# Designing a minibinder for an archaeal PaREP1/PaREP8 protein

The target is an archaeal PaREP1/PaREP8 family protein from unclassified Candidatus Bathyarchaeota.

Target sequence: MKRENILENITSAINYLEESMKALVEKNQKEVIRSVWRASADLEHALFLFSLMHQDENPSASWKLSPSAKQFEVGPTLVEAQDLLKEAKDSFEAQNFHEAHKKAWMARGYLLRVHDFFEKMWRKEGKTSS

Starting binder sequence: SNEEYREFIEKMEQFLEYVEEEYPDLIEESPKLKKAIKKFKKALEKLEEAVDDEEDEDVLFDRQHNVIFALLKIF

Backbone model:
Amino acid sequence: MKRENILENITSAINYLEESMKALVEKNQKEVIRSVWRASADLEHALFLFSLMHQDENPSASWKLSPSAKQFEVGPTLVEAQDLLKEAKDSFEAQNFHEAHKKAWMARGYLLRVHDFFEKMWRKEGKTSS
Amino acid sequence: SNEEYREFIEKMEQFLEYVEEEYPDLIEESPKLKKAIKKFKKALEKLEEAVDDEEDEDVLFDRQHNVIFALLKIF
């Protein structure tokens, strides 16, 4: 029951990240971040369900993202997050739940970078309109 | 569209119900978690009010942003 809900939420998040990348190609920034918000909502739900499943396995410092590039780019970050979720889905289907949880948590970290980017851009636009 | 925002609200309300059904004792015993959930509920109420009031897209966008950030703080 909870396992099926985890898989459903990961799959939905993957699909919303695909929509966000399509929106990025189309240069529709509002649709990029709205699709990411929907993906994040599904991912947070999946991570909550993971925590119910593995109450003695908390996210740790070892699950932190390593810097992978000198500068932040939205497109590559979305690809990395989606790839991690696809890996999490595969691990989950293979009943490797620890790895699935780790991959999903790492994807969350990349999505947080995207959220920070749009938050800073949003503040910058607010400052330039008086 | 308002329908897309209502769908998002419904998903967030279902998630909230699930959290409160599964963790009632944990929420009651954790001031930090209880506070985070209260903030999430308030943000969600403000989004629903904005949708009900047929506010402009900029307002709806801002309210959805607030819901997502409150959600991210729960964990």
């Amino acid at each position: 029951m909870k396992r099926e809900n985890i898989l459903e939420n990961i799959t939905s998040a993957i699909n919303y990240l695909e929509e966000s990348m399509k929106a990025l190609v189309e240069k529709n920034q509002k649709e990029v971040i709205r699709s990411v918000w929907r993906a994040s909502a599904d991912l947070e739900h999946a991570l909550f369900l993971f925590s119910l499943m593995h109450q003695d396995e908390n996210p740790s410092a070892s699950w932190k993202l390593s810097p992978s590039a000198k500068q932040f780019e939205v497109g590559p970050t979305l690809v990395e997050a989606q790839d991690l979720l696809k890996e999490a889905k595969d691990s989950f289907e293979a009943q490797n739940f620890h790895e699935a949880h780790k991959k999903a948590w790492m994807a969350r970290g990349y999505l947080l970078r995207v959220h920070d980017f749009f938050e800073k851009m949003w503040r910058k636009e607010g400052k330039t309109s008086s | 569209s308002n329908e897309e925002y209502r769908e998002f609200i419904e998903k967030m309300e279902q998630f909230l119900e699930y959290v409160e059904e599964e963790y009632p004792d944990l929420i009651e015993e954790s001031p930090k978690l209880k506070k985070a959930i209260k903030k999430f509920k308030k943000a969600l109420e403000k989004l629903e009010e904005a949708v009900d009031d047929e506010e402009d897209e900029d307002v709806l966008f801002d309210r959805q942003h607030n819901v997502i950030f409150a959600l991210l703080k729960i964990f």

All structures and binding outcomes here are computed predictions, with no affinity measurements behind them.

## Trial 1: E4D + F15V + F69Y

Once E4D + F15V + F69Y is introduced, the starting design, our first template, is predicted to bind more weakly. In the binder's first helix, F15 lies against target H45 and F48, whereas the smaller valine reaches only H45. D4 forms a backbone-mediated hydrogen bond with target R38, which E4 only grazes. In the fourth helix, Y69 loses the faint contact F69 has with target H115 and E119. Losing the ring against F48 is a plausible cost, but the three effects cannot be separated.

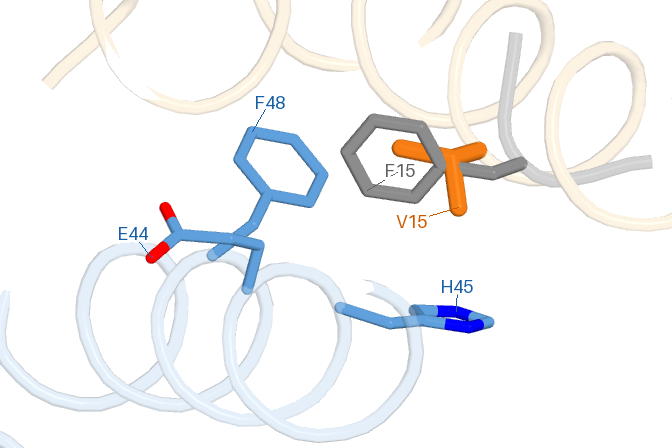
F15V beside target E44, H45 and F48, with the old side chain in gray, the new one in orange and target residues in blue. Each close-up shows one of several predicted models, with close polar atoms joined by dashes; the text follows the consensus of the predictions, so the two can differ.

## Trial 2: F15Y

The F15Y variant looks like a far worse binder than the template in the prediction. Tyrosine adds just a hydroxyl to the ring that rests on target H45 and F48, yet the variant cannot be placed reliably on the target. That leaves no new contacts to explain the drop, and F15 stays.

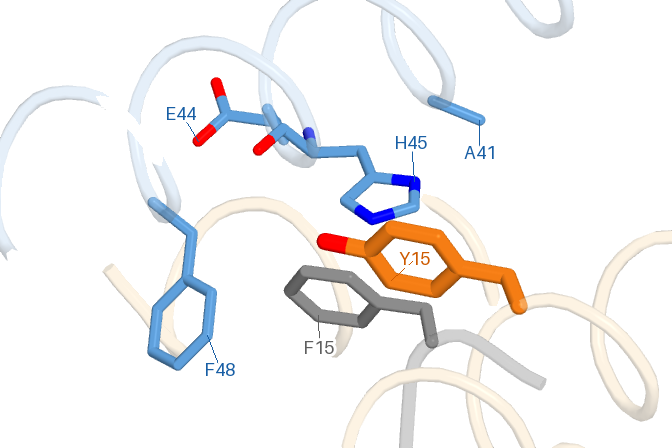
F15Y with target A41, E44, H45 and F48.

## Trial 3: L72F

The L72F variant is expected to engage the target less strongly than the template does. L72, in the fourth helix, nestles against target E44, L112 and H115. Phenylalanine keeps these neighbors and adds S40, but the backbone hydrogen bond to target R108 disappears, as does the bond from binder H65 to target E119. The bulkier ring may nudge the helix out of its preferred position.

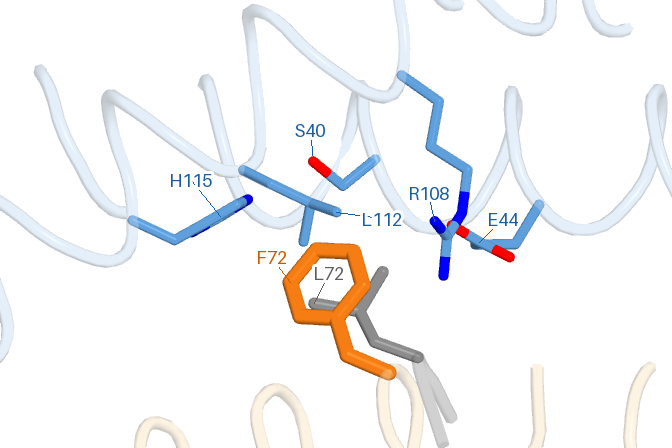
L72F among target S40, E44, R108, L112 and H115.

## Trial 4: Y5W

With Y5W, the modelled binding becomes weaker. Y5, early in the first helix, only brushes target R34. Tryptophan settles against that arginine, and binder F8 picks up target R38. These added contacts do not explain the loss, though they show that more contact need not mean a better design.

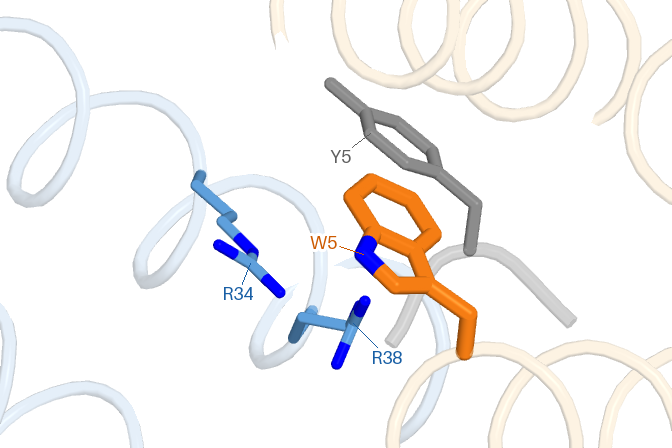
Y5W near target R34 and R38.

## Trial 5: Y18D

The Y18D variant looks like a better binder than the template in the prediction. Y18, on the first helix, lies over target F48 and L49. Aspartate gives up that hydrophobic contact for a salt bridge with target K2 and a hydrogen bond to H45, while binder F15 gains contact with target E44. A short acid seems well suited to these polar neighbors, although shedding the bulky tyrosine could matter as much. Y18D goes into the template.

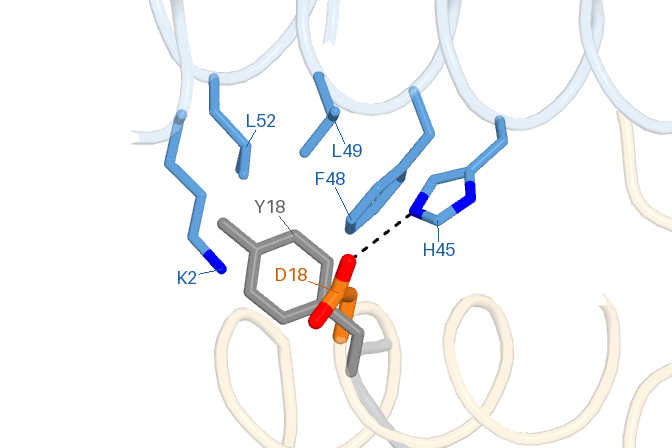
Y18D with target K2, H45, F48, L49 and L52.

## Trial 6: K11R + D58A + L72R

The K11R + D58A + L72R variant is predicted to engage the target less strongly than the template does. In the first helix, R11 keeps the lysine's salt bridge with target D42, adds one with E8, and hydrogen-bonds to N9 instead of S12. In the fourth, A58 forfeits the salt bridge to target K30. R72 bonds with target S40 and E44 and still touches L112, but it loses H115 and brings a positive charge near R108. Either that repulsion or the missing K30 bridge could outweigh the gains.

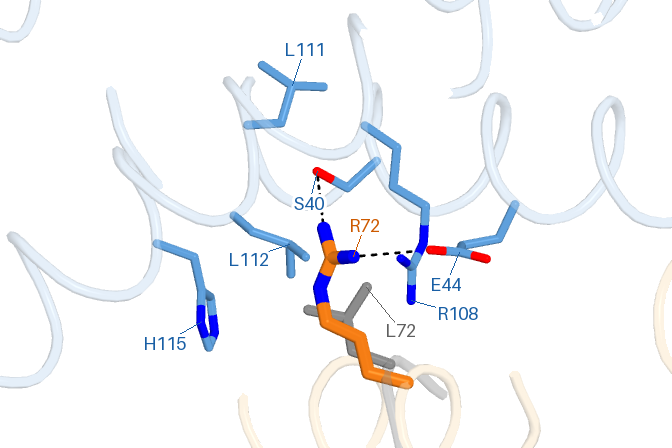
L72R among target S40, E44, R108, L111, L112 and H115.

## Trial 7: F61I

Once F61I is introduced, the design becomes a much weaker binder in the model. F61, in the fourth helix, sits among target K30, I33, W37 and W122. Isoleucine retains K30 and W122 but loses I33 and W37. New contacts from binder F8 to target R38 and binder I68 to target A41 do not compensate. Both side chains are hydrophobic, so this site probably needs the breadth and reach of the ring.

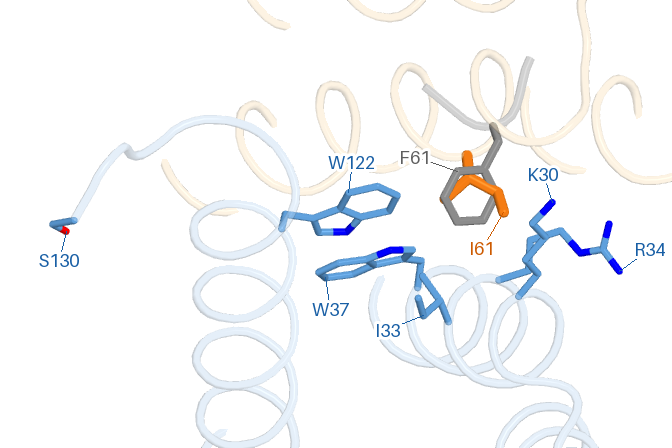
F61I with target K30, I33, R34, W37, W122 and S130.

## Trial 8: Q64L

The Q64L variant looks like neither a better nor a worse binder than the template, as computed. Leucine preserves this fourth-helix position's contact with target W37 and adds R34. Elsewhere, binder F8 and F69 gain target R38 and E119, respectively, while binder E4 loses its salt bridge to R38 and L72 loses H115. Either side chain appears able to cover W37, and the template keeps Q64.

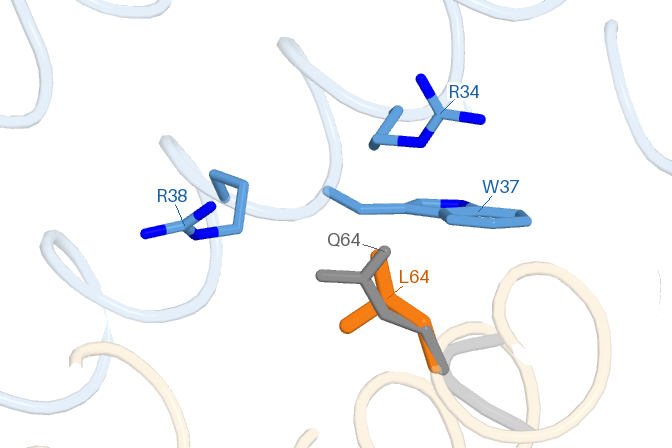
Q64L beside target R34, W37 and R38.

## Trial 9: D62S

The D62S variant is expected to engage the target about as strongly as the template does. Although it adjoins binder F61, position 62 has no lasting target contact here with either aspartate or serine. Binder F69 gains target E119 and binder F15 loses target E44, with no net effect. The charge at 62 seems dispensable, but D62 stays.

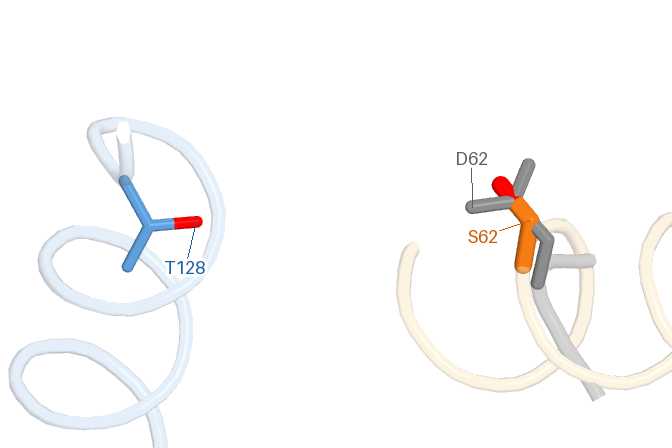
D62S with target T128.

## Trial 10: D18M

With D18M, predicted binding becomes neither tighter nor weaker. Methionine trades the aspartate's bonds to target K2 and H45 for nonpolar contact with H45, F48 and L49. Binder K11 also shifts, hydrogen-bonding to target N9 instead of S12 and leaning on D42 and H45.

This qualifies trial 5: a negative charge at 18 is not essential. A short acid and a flexible hydrophobic chain may simply both fit more easily than tyrosine. D18 is retained.

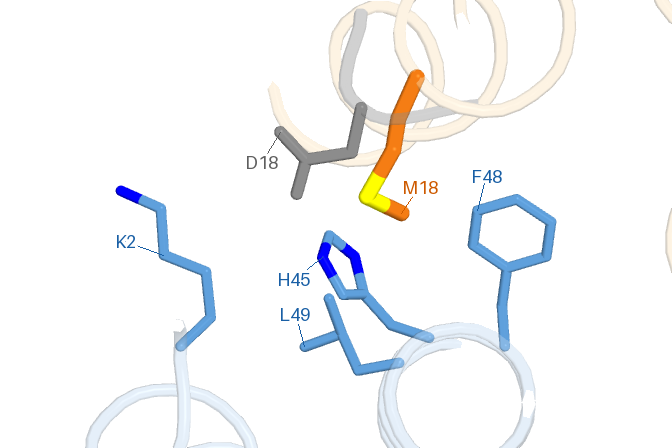
D18M with target K2, H45, F48 and L49.

## Trial 11: Y23F

In the prediction, the Y23F variant looks about as good a binder as the template. Position 23 is in the loop after the first helix, and either ring rests against target F48 and L52. Binder I68 also gains target A41. The ring evidently does the work, with little help from the hydroxyl, and Y23 remains.

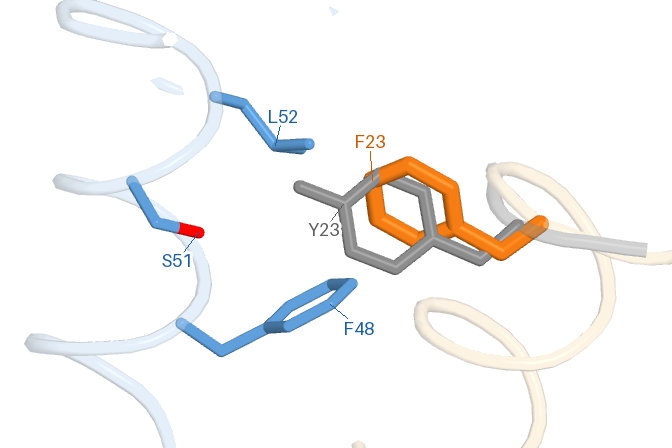
Y23F beside target F48, S51 and L52.

## Trial 12: E4R

The E4R variant is predicted to engage the target more strongly than the template does. This may be surprising, because E4 in the current template forms salt bridges with target R34 and R38. Arginine instead reaches target E19 for a salt bridge and lies along R38, despite their shared positive charge. Binder Q14 gains target H45, while binder F15 loses target E44. Arginines can stack against one another, and a nearby acid may make that arrangement favorable here. E4R joins Y18D in the template.

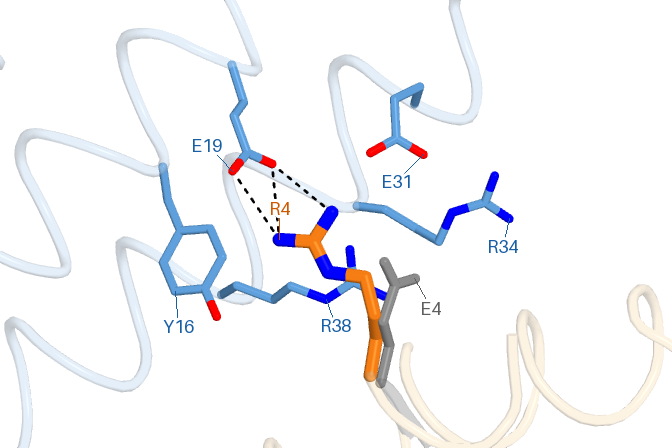
E4R with target Y16, E19, E31, R34 and R38.

## Trial 13: V19I

Once V19I is introduced, the modelled affinity stays about the same. Both branched side chains meet target F48 from the first helix, so the extra carbon finds no new partner. Binder Y5, F8 and F15 gain contacts with target R34, R38 and E44, respectively, and binder Q14 loses target H45. Valine appears sufficient and is kept.

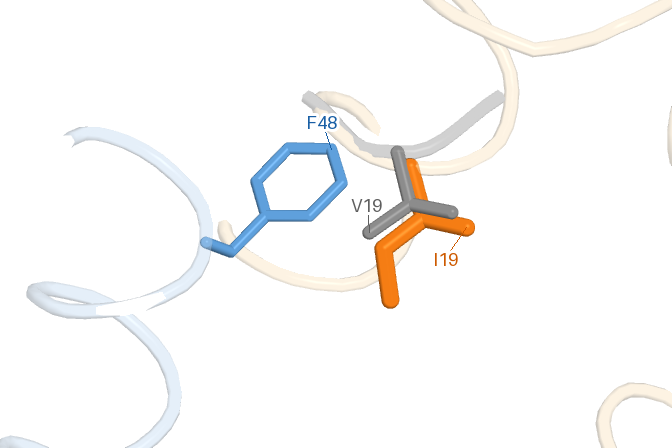
V19I against target F48.

## Trial 14: I68M

The I68M variant looks no better and no worse than the template in predicted binding. I68, in the fourth helix, touches target W37, and the longer methionine extends to S40 and A41 as well. Binder F15 regains target E44 while binder Q14 loses target H45. There seems to be room here, but filling it brings no clear benefit, so I68 stays.

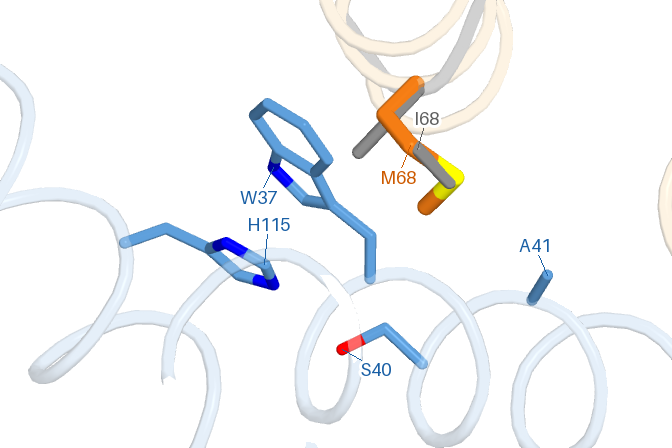
I68M with target W37, S40, A41 and H115.

## Trial 15: L33F

The L33F variant is expected to hold the target about as strongly as the template does. Binder position 33 is in the third helix, where neither residue makes sustained contact with the target. The backbone hydrogen bond between binder L72 and target R108 reappears, without changing the outcome. L33 is kept.

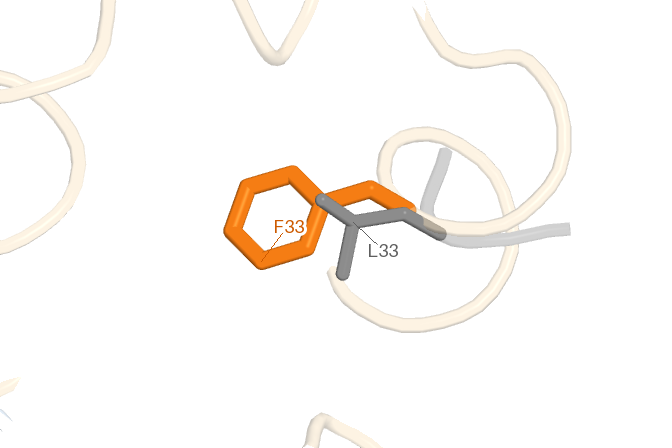
L33F, with no target residue close enough to be drawn.

## Trial 16: Q14L

With Q14L, the design is predicted to bind neither more tightly nor more weakly. Q14 leans on target H45 from the first helix, whereas leucine only skims it. This contact also fades at no cost in trials 13 and 14, which suggests it is peripheral. The template keeps Q14.

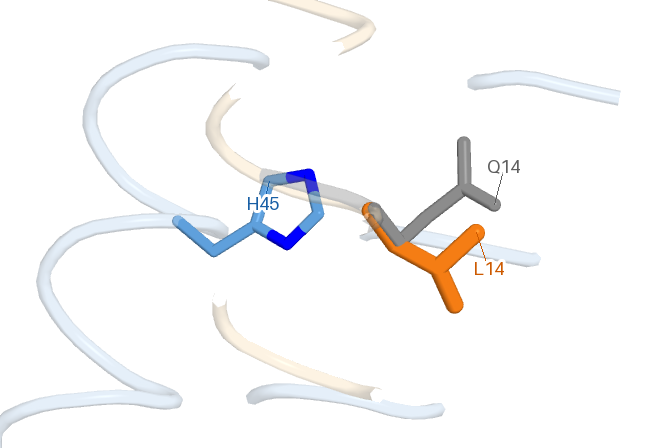
Q14L near target H45.

## Trial 17: Y5Q + F15Y + F69K

The Y5Q + F15Y + F69K variant looks like a better binder than the template in the prediction. Q5 drops the tyrosine's slight contact with target R34. Y15 lies against target H45 and F48, just as phenylalanine does. K69 replaces an unengaged hydrophobic ring with a positive charge that just reaches acidic target E119, and binder L72 regains its backbone hydrogen bond to target R108.

These modest changes do not clearly explain the gain, and no single substitution can take the credit. F15Y alone fares far worse in trial 2, so its effect apparently depends on the surrounding sequence, which now differs at positions 4, 5, 18 and 69. All three substitutions enter the template.

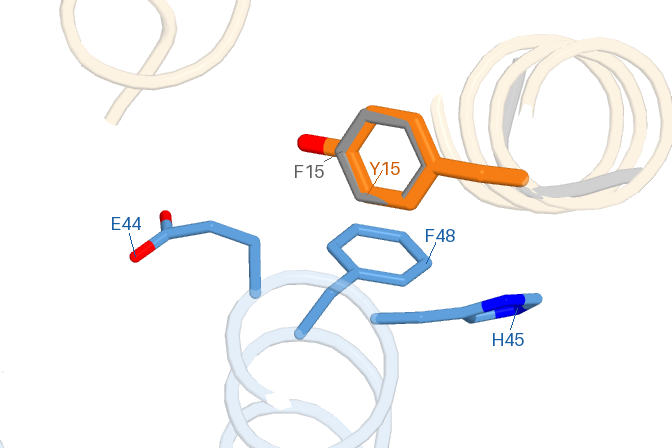
F15Y with target E44, H45 and F48.

## Trial 18: K11Y + M12F + Q64Y

The K11Y + M12F + Q64Y variant is predicted to engage the target far less strongly than the template does. In the template, K11 bonds with target S12 and D42, M12 covers target A41, and Q64 rests on target W37. With aromatic rings at all three, no dependable binding arrangement emerges. Tyrosine cannot reproduce the lysine's salt bridge, and the rings may crowd the interface, but the cause remains unresolved.

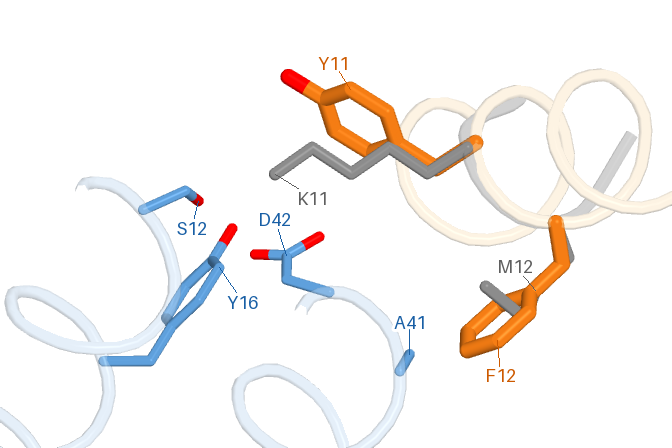
K11Y + M12F, with the variant laid onto the earlier design's pose, beside target S12, Y16, A41 and D42.

## Trial 19: R4H + Y15V + Y23H

Once R4H + Y15V + Y23H is introduced, the design becomes a much weaker binder in the model. H4 loses the salt bridge to target E19 and hardly reaches R38. V15 keeps target H45 but loses F48, as in trial 1, and H23 keeps F48 but loses L52. Binder E7 gains a salt bridge to target R38, F8 moves from target A41 to R38, and K11 switches from target S12 to N9. Thinner coverage of the F48 and L52 patch probably contributes, though the three effects are inseparable.

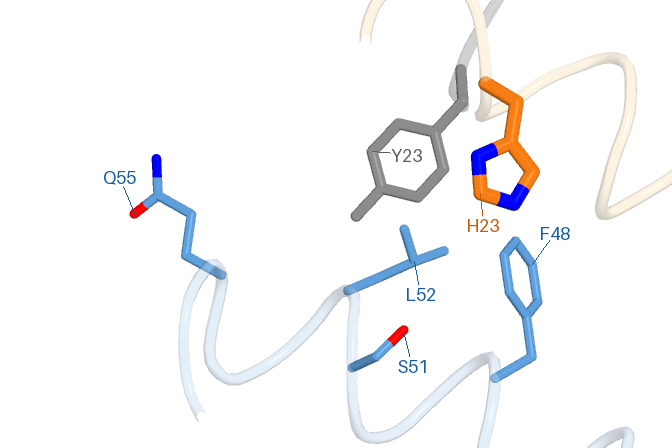
Y23H with target F48, S51, L52 and Q55.

## The resulting design

The best design overall is the trial 17 template, carrying E4R + Y5Q + F15Y + Y18D + F69K. It is predicted to bind far better than the starting design, with a confidently modelled interface.

Final binder sequence: SNERQREFIEKMEQYLEDVEEEYPDLIEESPKLKKAIKKFKKALEKLEEAVDDEEDEDVLFDRQHNVIKALLKIF

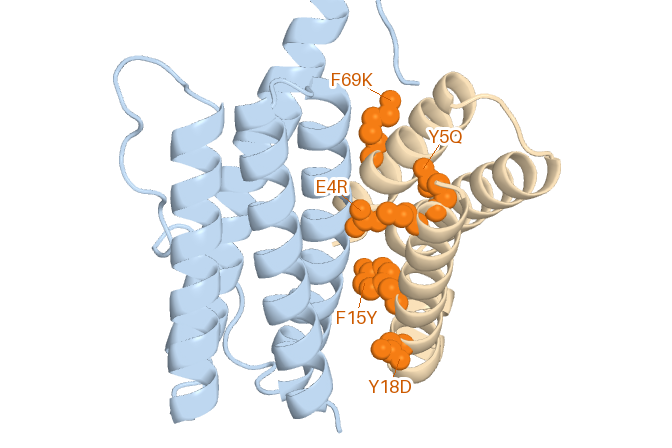
The final complex, with the target in pale blue, the binder in pale orange and side chains that differ from the start as orange spheres.

## What this target wants from a binder

The predictions favor a binder whose first and fourth helices cover two aromatic regions of the target. Around target W37 and W122, the clearest preference is for phenylalanine at binder 61, where isoleucine is very costly. Binder Q64, H65 and I68 also cover W37, with leucine tolerated at 64 and methionine at 68. Further along, leucine at binder 72 suits the site formed by target E44, L112 and H115 better than phenylalanine does.

Around target H45, F48 and L52, the predictions favor rings at binder 15 and 23, with valine or isoleucine at 19. Phenylalanine and tyrosine both serve at 23, whereas tyrosine at 15 depends on context. Binder 18 does better with aspartate or methionine than with tyrosine. Between the two regions, binder F8, M12 and L71 cover target A41.

Among the charged positions, arginine at binder 4, reaching target E19, is favored over glutamate. The final model also pairs binder K11, E22, E57 and D58 with target D42, K2, R34 and K30, respectively, though none of these salt bridges is tested alone.

The predictions argue against tryptophan at binder 5 and against adding rings at 11, 12 and 64 together. Valine at 15 and arginine at 72 are also suspect, although they appear only in combinations. Extra contact by itself is a poor guide: the favored design preserves the aromatic contacts and sets complementary charges around them.